Single-residue edits to a minibinder against an HxlR family regulator

The target is a bacterial DNA-binding transcriptional regulator of the HxlR family, or possibly one domain of it: MVQGRWKLAILFRLFADPARRSSQFLRDIPGLSQKMLTQQLRELEADSLVERIDFGEKPPKVEYRLSPEGRKLMPLLVEARRFSEGHP

The starting design is a 72-residue minibinder: SEEESFYRFVEVLKEEGDRVEVKFGDKTYVLSRKKFRPFVSLARKFRKSLGFSEASERAFRAFLKLLLDELQ

Predicted complex (target, then binder):
């Protein structure tokens, strides 16, 4: 039941800061391995929630951002989280 | 369409007392009725914001799973 934990952490970081390189996720999400991060980002791209931007530079520069769909989703997830926290 | 995307992906298996048992993919979730109401409401809000592309359909399915994980 924590299988979506990494995806949620990644999504919320992108919601707070619109463009991120993979090293920033590893620094900011404790316990996340490079292998797991690569897998989760691929799945989020396949879900059409995250977009990968390759700038074509040397050294390589790749950033991730929320897709249009991902940006629409995040306020609704915030609403769900507030409700699930059971406040009153 | 009136037959909404929600019930194309989500099956209500059982409703007993305060519990709603929901199947999504190959996993079963148990939600209180109190949590089932916002689950449906938020899913419909997201569905309405999307078009009908493959990307929109994939995002909608992914949202349903994230939402169930959050509310369970």
């Amino acid at each position: 039941m924590v299988q979506g934990r990494w995806k949620l952490a990644i999504l919320f970081r992108l919601f707070a800061d619109p463009a991120r390189r993979s090293s920033q996720f590893l620094r900011d999400i404790p316990g996340l391995s490079q292998k797991m991060l690569t897998q989760q980002l691929r799945e989020l791209e396949a879900d059409s929630l995250v977009e990968r931007i390759d700038f074509g530079e040397k050294p390589p520069k790749v950033e991730y951002r929320l897709s249009p769909e991902g940006r629409k989703l995040m306020p609704l997830l915030v609403e769900a989280r507030r409700f699930s926290e059971g406040h009153p | 369409s009136e037959e909404e995307s929600f019930y194309r992906f989500v099956e209500v298996l059982k409703e007993e007392g305060d519990r709603v048992e929901v199947k999504f993919g190959d996993k079963t979730y148990v939600l209180s009725r109190k949590k089932f109401r916002p689950f449906v409401s938020l899913a419909r809000k997201f569905r309405k914001s999307l078009g009908f592309s493959e990307a929109s359909e994939r995002a909608f399915r992914a949202f349903l799973k994230l939402l169930l994980d959050e509310l369970q």

The site is largely helical. The target's Leu8, Leu49, Leu73, Leu76, Leu77, Ala80 and Phe83 offer a hydrophobic surface, accompanied by polar residues including Asp47, Ser48, Glu69, Lys72, Glu79 and Arg81. The binder meets it with helices 2 and 3.

All structures and outcomes here are computed rather than measured, so every statement about binding is a prediction. Each variant is built on and compared with the reference, the best design so far, and its edit is carried forward only if it improves on that design.

1. The likely effect of Lys35 to Ala is that binding gets neither stronger nor weaker. In helix 2, the lysine rests against the target's Phe83, which alanine only grazes. The binder's Leu71 gains contact with the same ring, perhaps compensating.

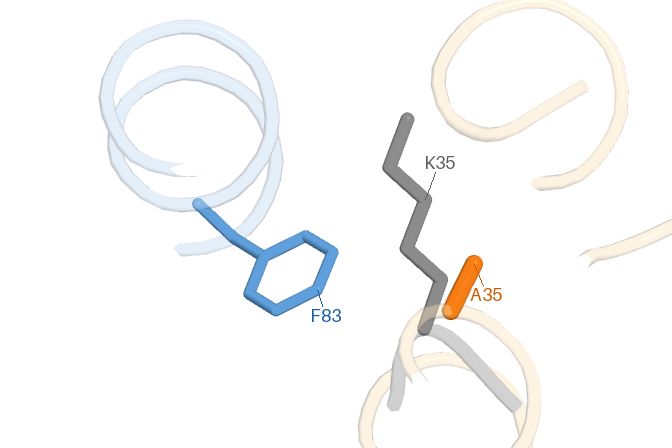
Lys35 to Ala beside the target's Phe83, with the old side chain in gray, the new one in orange and the target in blue. Each close-up shows one of several predicted models, with close polar atoms joined by dashes; the discussion ignores those that don't recur across predictions.

2. The Phe46 to Val form is predicted to perform worse than the reference. This helix 2 phenylalanine lies against the target's Lys72, Leu73 and Leu76, whereas valine reaches only the leucines. The binder's Leu42 and Phe63 also lose the target's Leu76, suggesting that the large ring supports the surrounding packing.

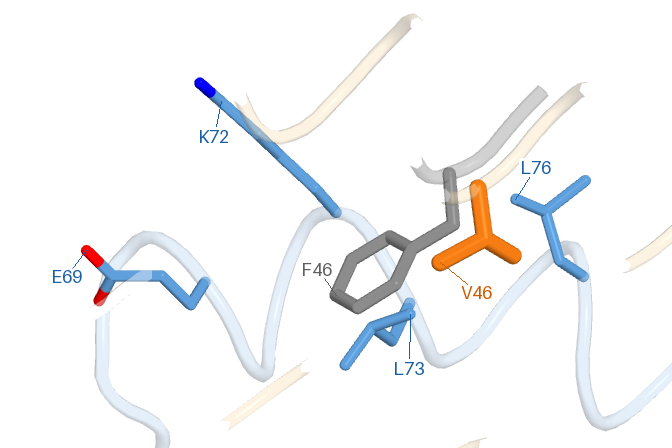
Phe46 to Val, with the target's Glu69, Lys72, Leu73 and Leu76.

3. Phe63 to Leu weakens predicted binding. Either side chain, projecting from helix 3, meets the target's Leu73, Leu76 and Leu77, so the direct contacts do not explain the result. The smaller residue may shift helix 2, where Lys45 loses its salt bridge to the target's Glu79 and its contact with the target's Leu76.

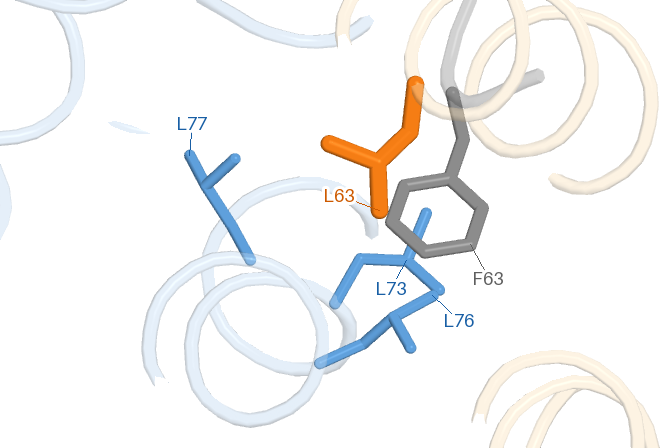
Phe63 to Leu, with the target's Leu73, Leu76 and Leu77.

4. Following Leu71 to Ile, the binder is expected to bind about as strongly as before. Near the end of helix 3, leucine sits against the target's Ala80, while isoleucine merely brushes the target's Ser84. The binder's Leu66 and Glu70 lose some packing too, apparently at little cost.

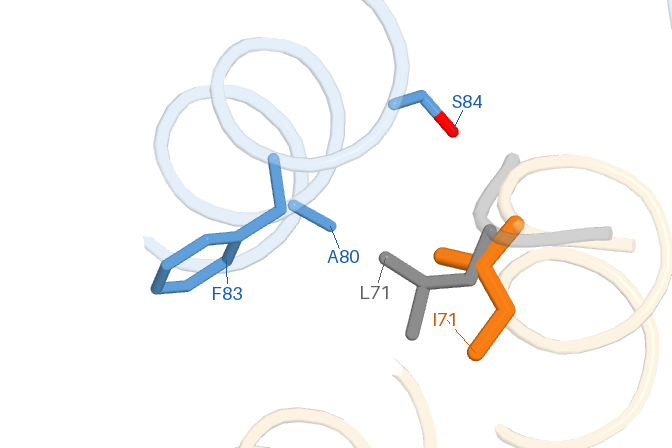
Leu71 to Ile, with the target's Ala80, Phe83 and Ser84.

5. With Ala55 to Lys applied, modelled binding is enhanced, and this variant becomes the reference. The helix 3 alanine scarcely reaches the target's Asp47, Ser48 and Glu69, but lysine is long enough to lie against that serine. Its positive charge may also suit the acidic surroundings. Farther along, the binder's Leu66 gains the target's Leu11 and Leu73.

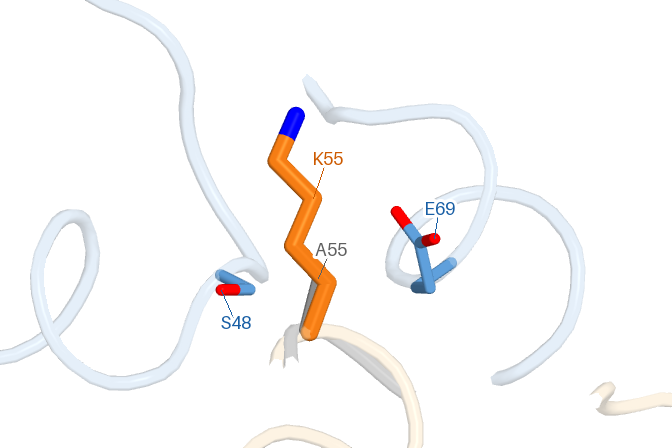
Ala55 to Lys, with the target's Ser48 and Glu69.

6. The predicted effect of the binder's Asp69 to Glu is that binding stays about the same. This helix 3 aspartate skims the target's Gly4 and Leu8, and glutamate skims only the glycine. Lengthening the acid seems to bring it no useful partner.

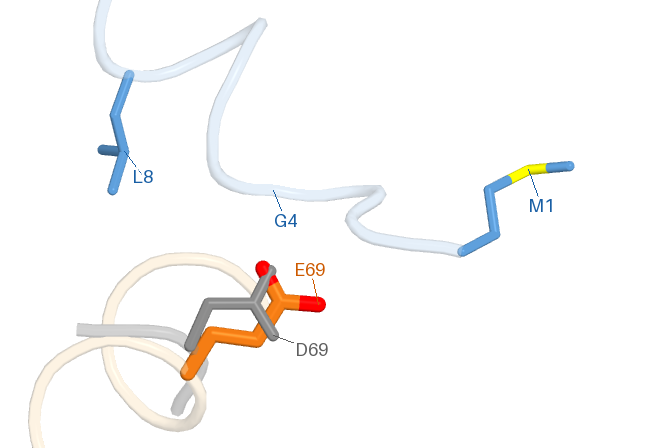
Asp69 to Glu, with the target's Met1, Gly4 and Leu8.

7. Against the target, the Phe46 to Leu form is computed to perform worse than the reference. Like valine, leucine keeps the target's Leu73 and Leu76 but loses its Lys72. The binder's Phe39 also takes over contacts with the target's Glu79, Ala80 and Phe83 from the binder's Pro38 and Leu42. Hydrophobicity alone appears insufficient without the ring's breadth.

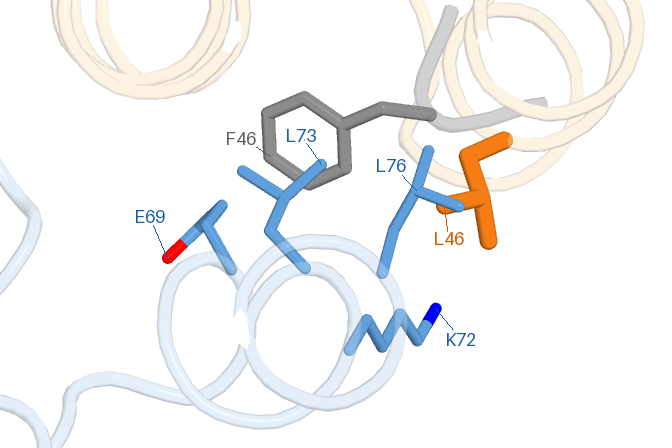
Phe46 to Leu, with the target's Glu69, Lys72, Leu73 and Leu76.

8. Asp69 to Ile strengthens predicted binding and joins Lys55 in the reference. Where aspartate made only glancing contact, isoleucine settles against the target's Gly4, Arg5 and Leu8, with a backbone hydrogen bond to the arginine. A branched, nonpolar side chain probably suits this patch better than a carboxylate, enough to outweigh packing lost by the binder's Ala62 and Leu66.

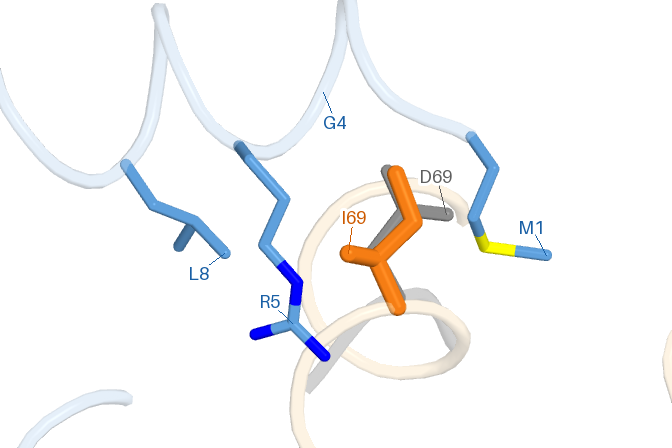
Asp69 to Ile, with the target's Met1, Gly4, Arg5 and Leu8.

9. With Leu66 to Asn applied, predicted binding is greatly reduced. The helix 3 leucine nestles against the target's Leu8 and Leu77. The variant cannot be placed reliably on the target, so its contacts are unknown. A plausible cause is the cost of burying a polar amide among side chains that offer it no hydrogen bonds.

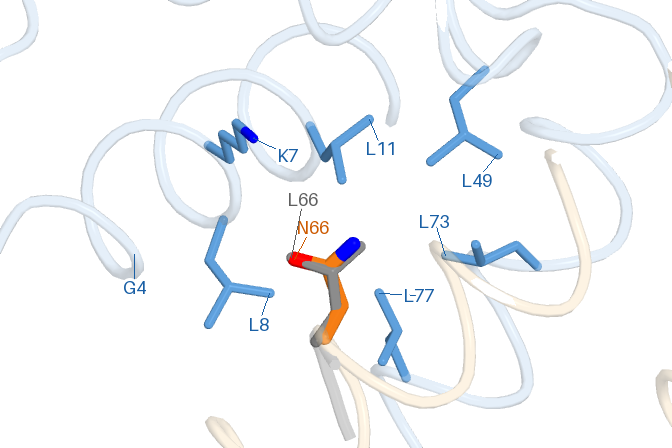
Leu66 to Asn, with target residues including Leu8, Leu11, Leu49, Leu73 and Leu77.

10. Following Pro38 to Leu, the binder is predicted to bind more strongly, and the edit is carried forward. Both residues contact the target's Phe83, and no new partner appears to explain the gain. Leucine may cover the ring better, or steady helix 2 by restoring the backbone amide hydrogen that proline lacks.

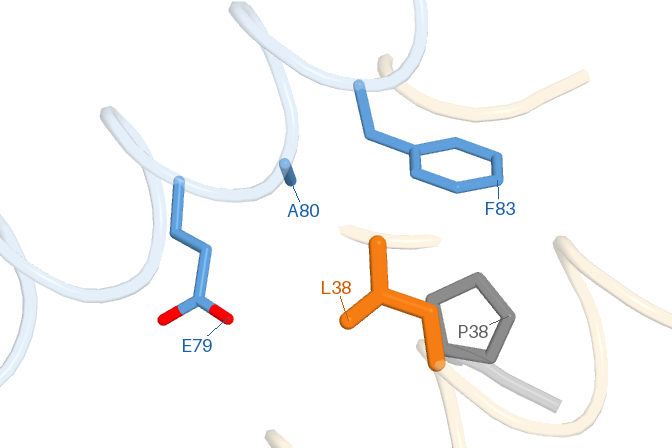
Pro38 to Leu, with the target's Glu79, Ala80 and Phe83.

11. The expected effect of Lys65 to Arg is that binding is neither stronger nor weaker. From helix 3, lysine only just reaches the target's Gln3, and arginine makes no lasting contact. The position seems peripheral to the interface.

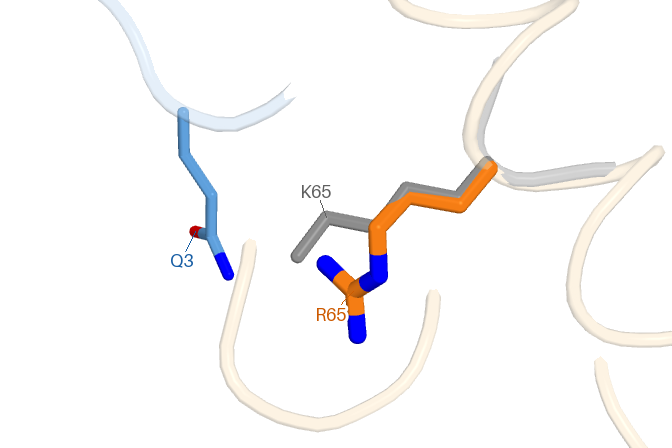
Lys65 to Arg, with the target's Gln3.

12. The Arg58 to His form is predicted to perform on a par with the reference. This helix 3 arginine lies along the target's Asp47 and forms hydrogen bonds to the target's Ser48 and Ala46 backbone. Histidine retains only the Asp47 contact, which suggests that those bonds bring little net benefit.

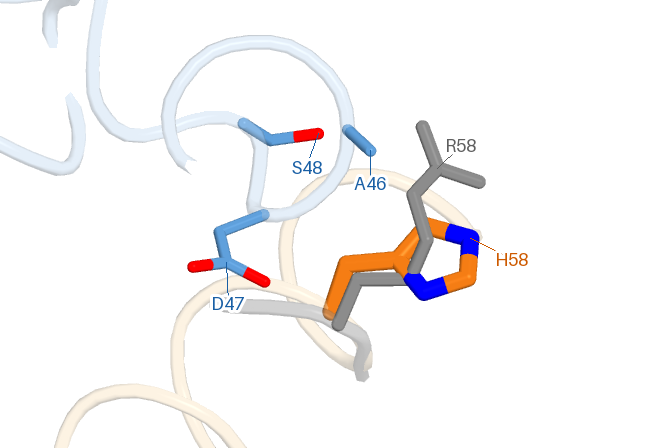
Arg58 to His, with the target's Ala46, Asp47 and Ser48.

13. Lys45 to Asn leaves modelled binding essentially unchanged. Both residues touch the target's Leu76 from helix 2. The starting design's salt bridge to the target's Glu79 is already absent in the reference, so removing the charge probably sacrifices little.

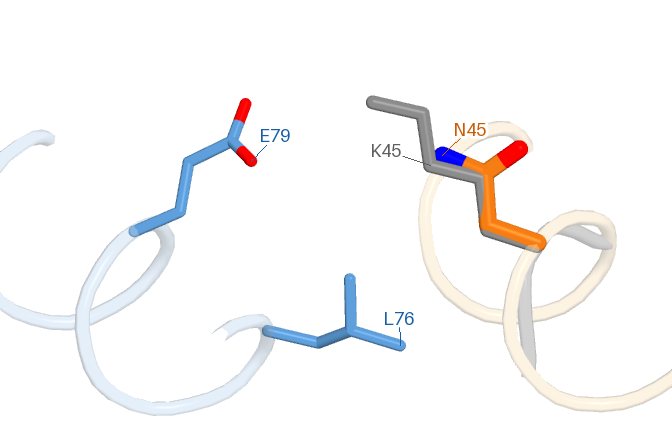
Lys45 to Asn, with the target's Leu76 and Glu79.

14. Following Arg58 to Lys, the binder is expected to hold the target about as strongly as before. Lysine keeps the positive charge and the packing against the target's Asp47, but drops the hydrogen bonds. As with histidine, these appear dispensable, perhaps because water can replace them.

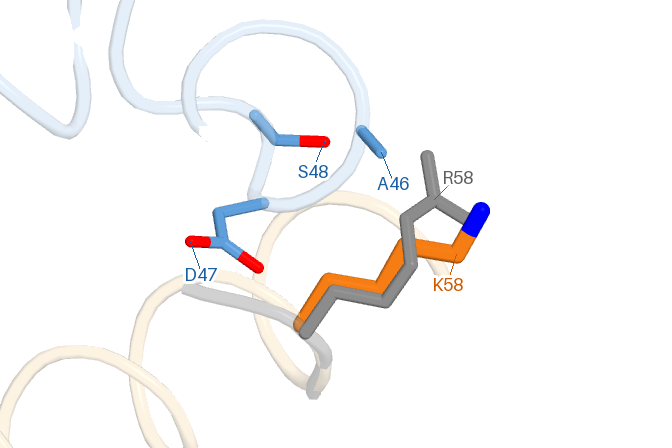
Arg58 to Lys, with the target's Ala46, Asp47 and Ser48.

15. With Ala59 to Lys applied, computed binding is reduced. The helix 3 alanine touches the target's Glu69 and shares a backbone-to-backbone hydrogen bond with the target's Asp47. Lysine loses that bond, although it gains a salt bridge to the glutamate and contact with the target's Ser48. The binder's Phe46 and Ser49 also lose the target's Lys72, and the binder's Leu50 loses the glutamate. The added bulk probably disrupts a close fit.

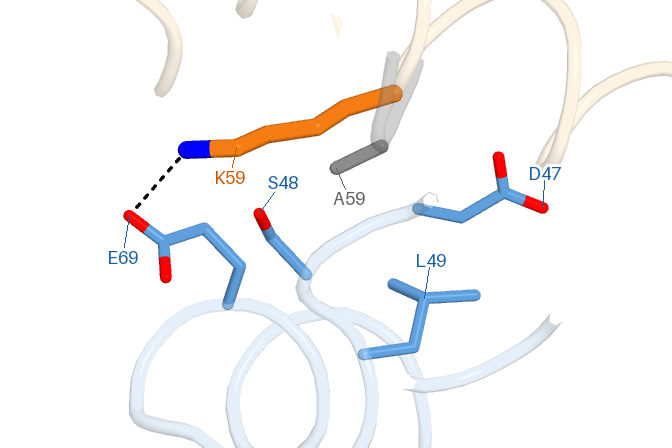
Ala59 to Lys, with the target's Asp47, Ser48, Leu49 and Glu69.

16. The predicted effect of Phe46 to Tyr is that binding stays much as it was. Tyrosine preserves the contacts with the target's Lys72, Leu73 and Leu76, and adds a hydrogen bond to the target's Glu69 backbone without evident benefit. Set beside valine and leucine, this points to the aromatic ring as the useful feature.

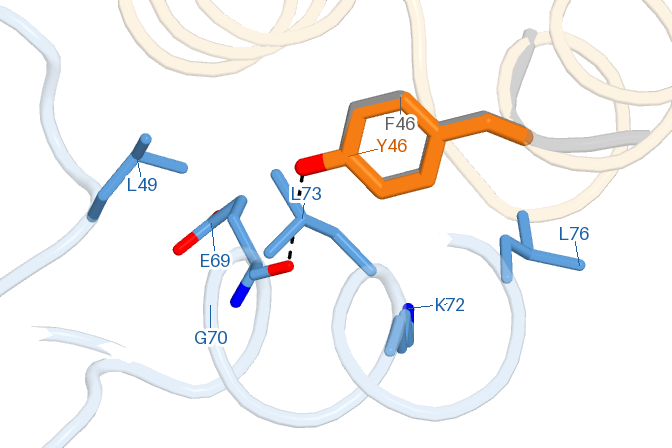
Phe46 to Tyr, with target residues including Glu69, Lys72, Leu73 and Leu76.

17. The Lys35 to Leu form is predicted to perform worse than the reference. Leucine still meets the target's Phe83, but lacks the hydrogen bond that lysine now makes to the target's His87 backbone. The binder's Glu70 also loses its backbone hydrogen bond to the target's Ser84. The His87 bond is absent from the starting design, which may explain why alanine is tolerated there.

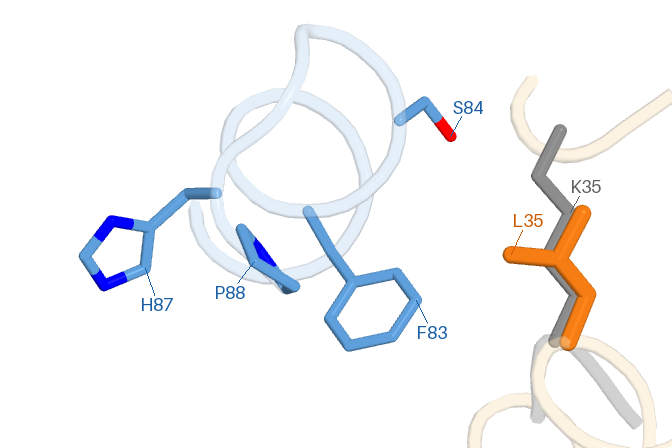
Lys35 to Leu, with the target's Phe83, Ser84, His87 and Pro88.

The best design overall combines Ala55 to Lys, Asp69 to Ile and Pro38 to Leu. It has a confidently modelled interface and is predicted to bind far better than the starting design: SEEESFYRFVEVLKEEGDRVEVKFGDKTYVLSRKKFRLFVSLARKFRKSLGFSEKSERAFRAFLKLLLIELQ

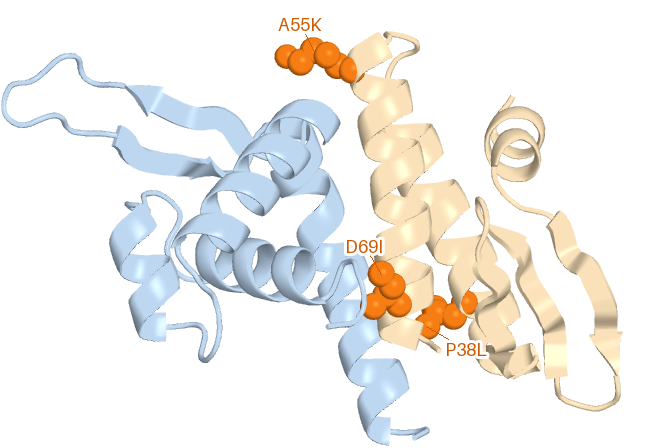
The final complex, with the target in pale blue, the binder in pale orange and the side chains that differ from the start as orange spheres.

Against this target, the predictions favor a hydrophobic center facing the target's leucines: an aromatic ring at binder position 46, phenylalanine over leucine at 63, and leucine at 66. Around it, they favor isoleucine over an acid at 69, against the target's N-terminal residues, and leucine over proline at 38, against the target's Phe83. Lysine suits position 55, beside the target's Ser48, and position 35, where it can reach the target's His87 backbone. Binder positions 45, 58, 65 and 71 tolerate the replacements tried. The changes predicted to be worth avoiding are smaller aliphatic residues at 46 or 63, leucine at 35, a long side chain at 59 even when it offers a salt bridge, and above all a polar residue such as asparagine at 66.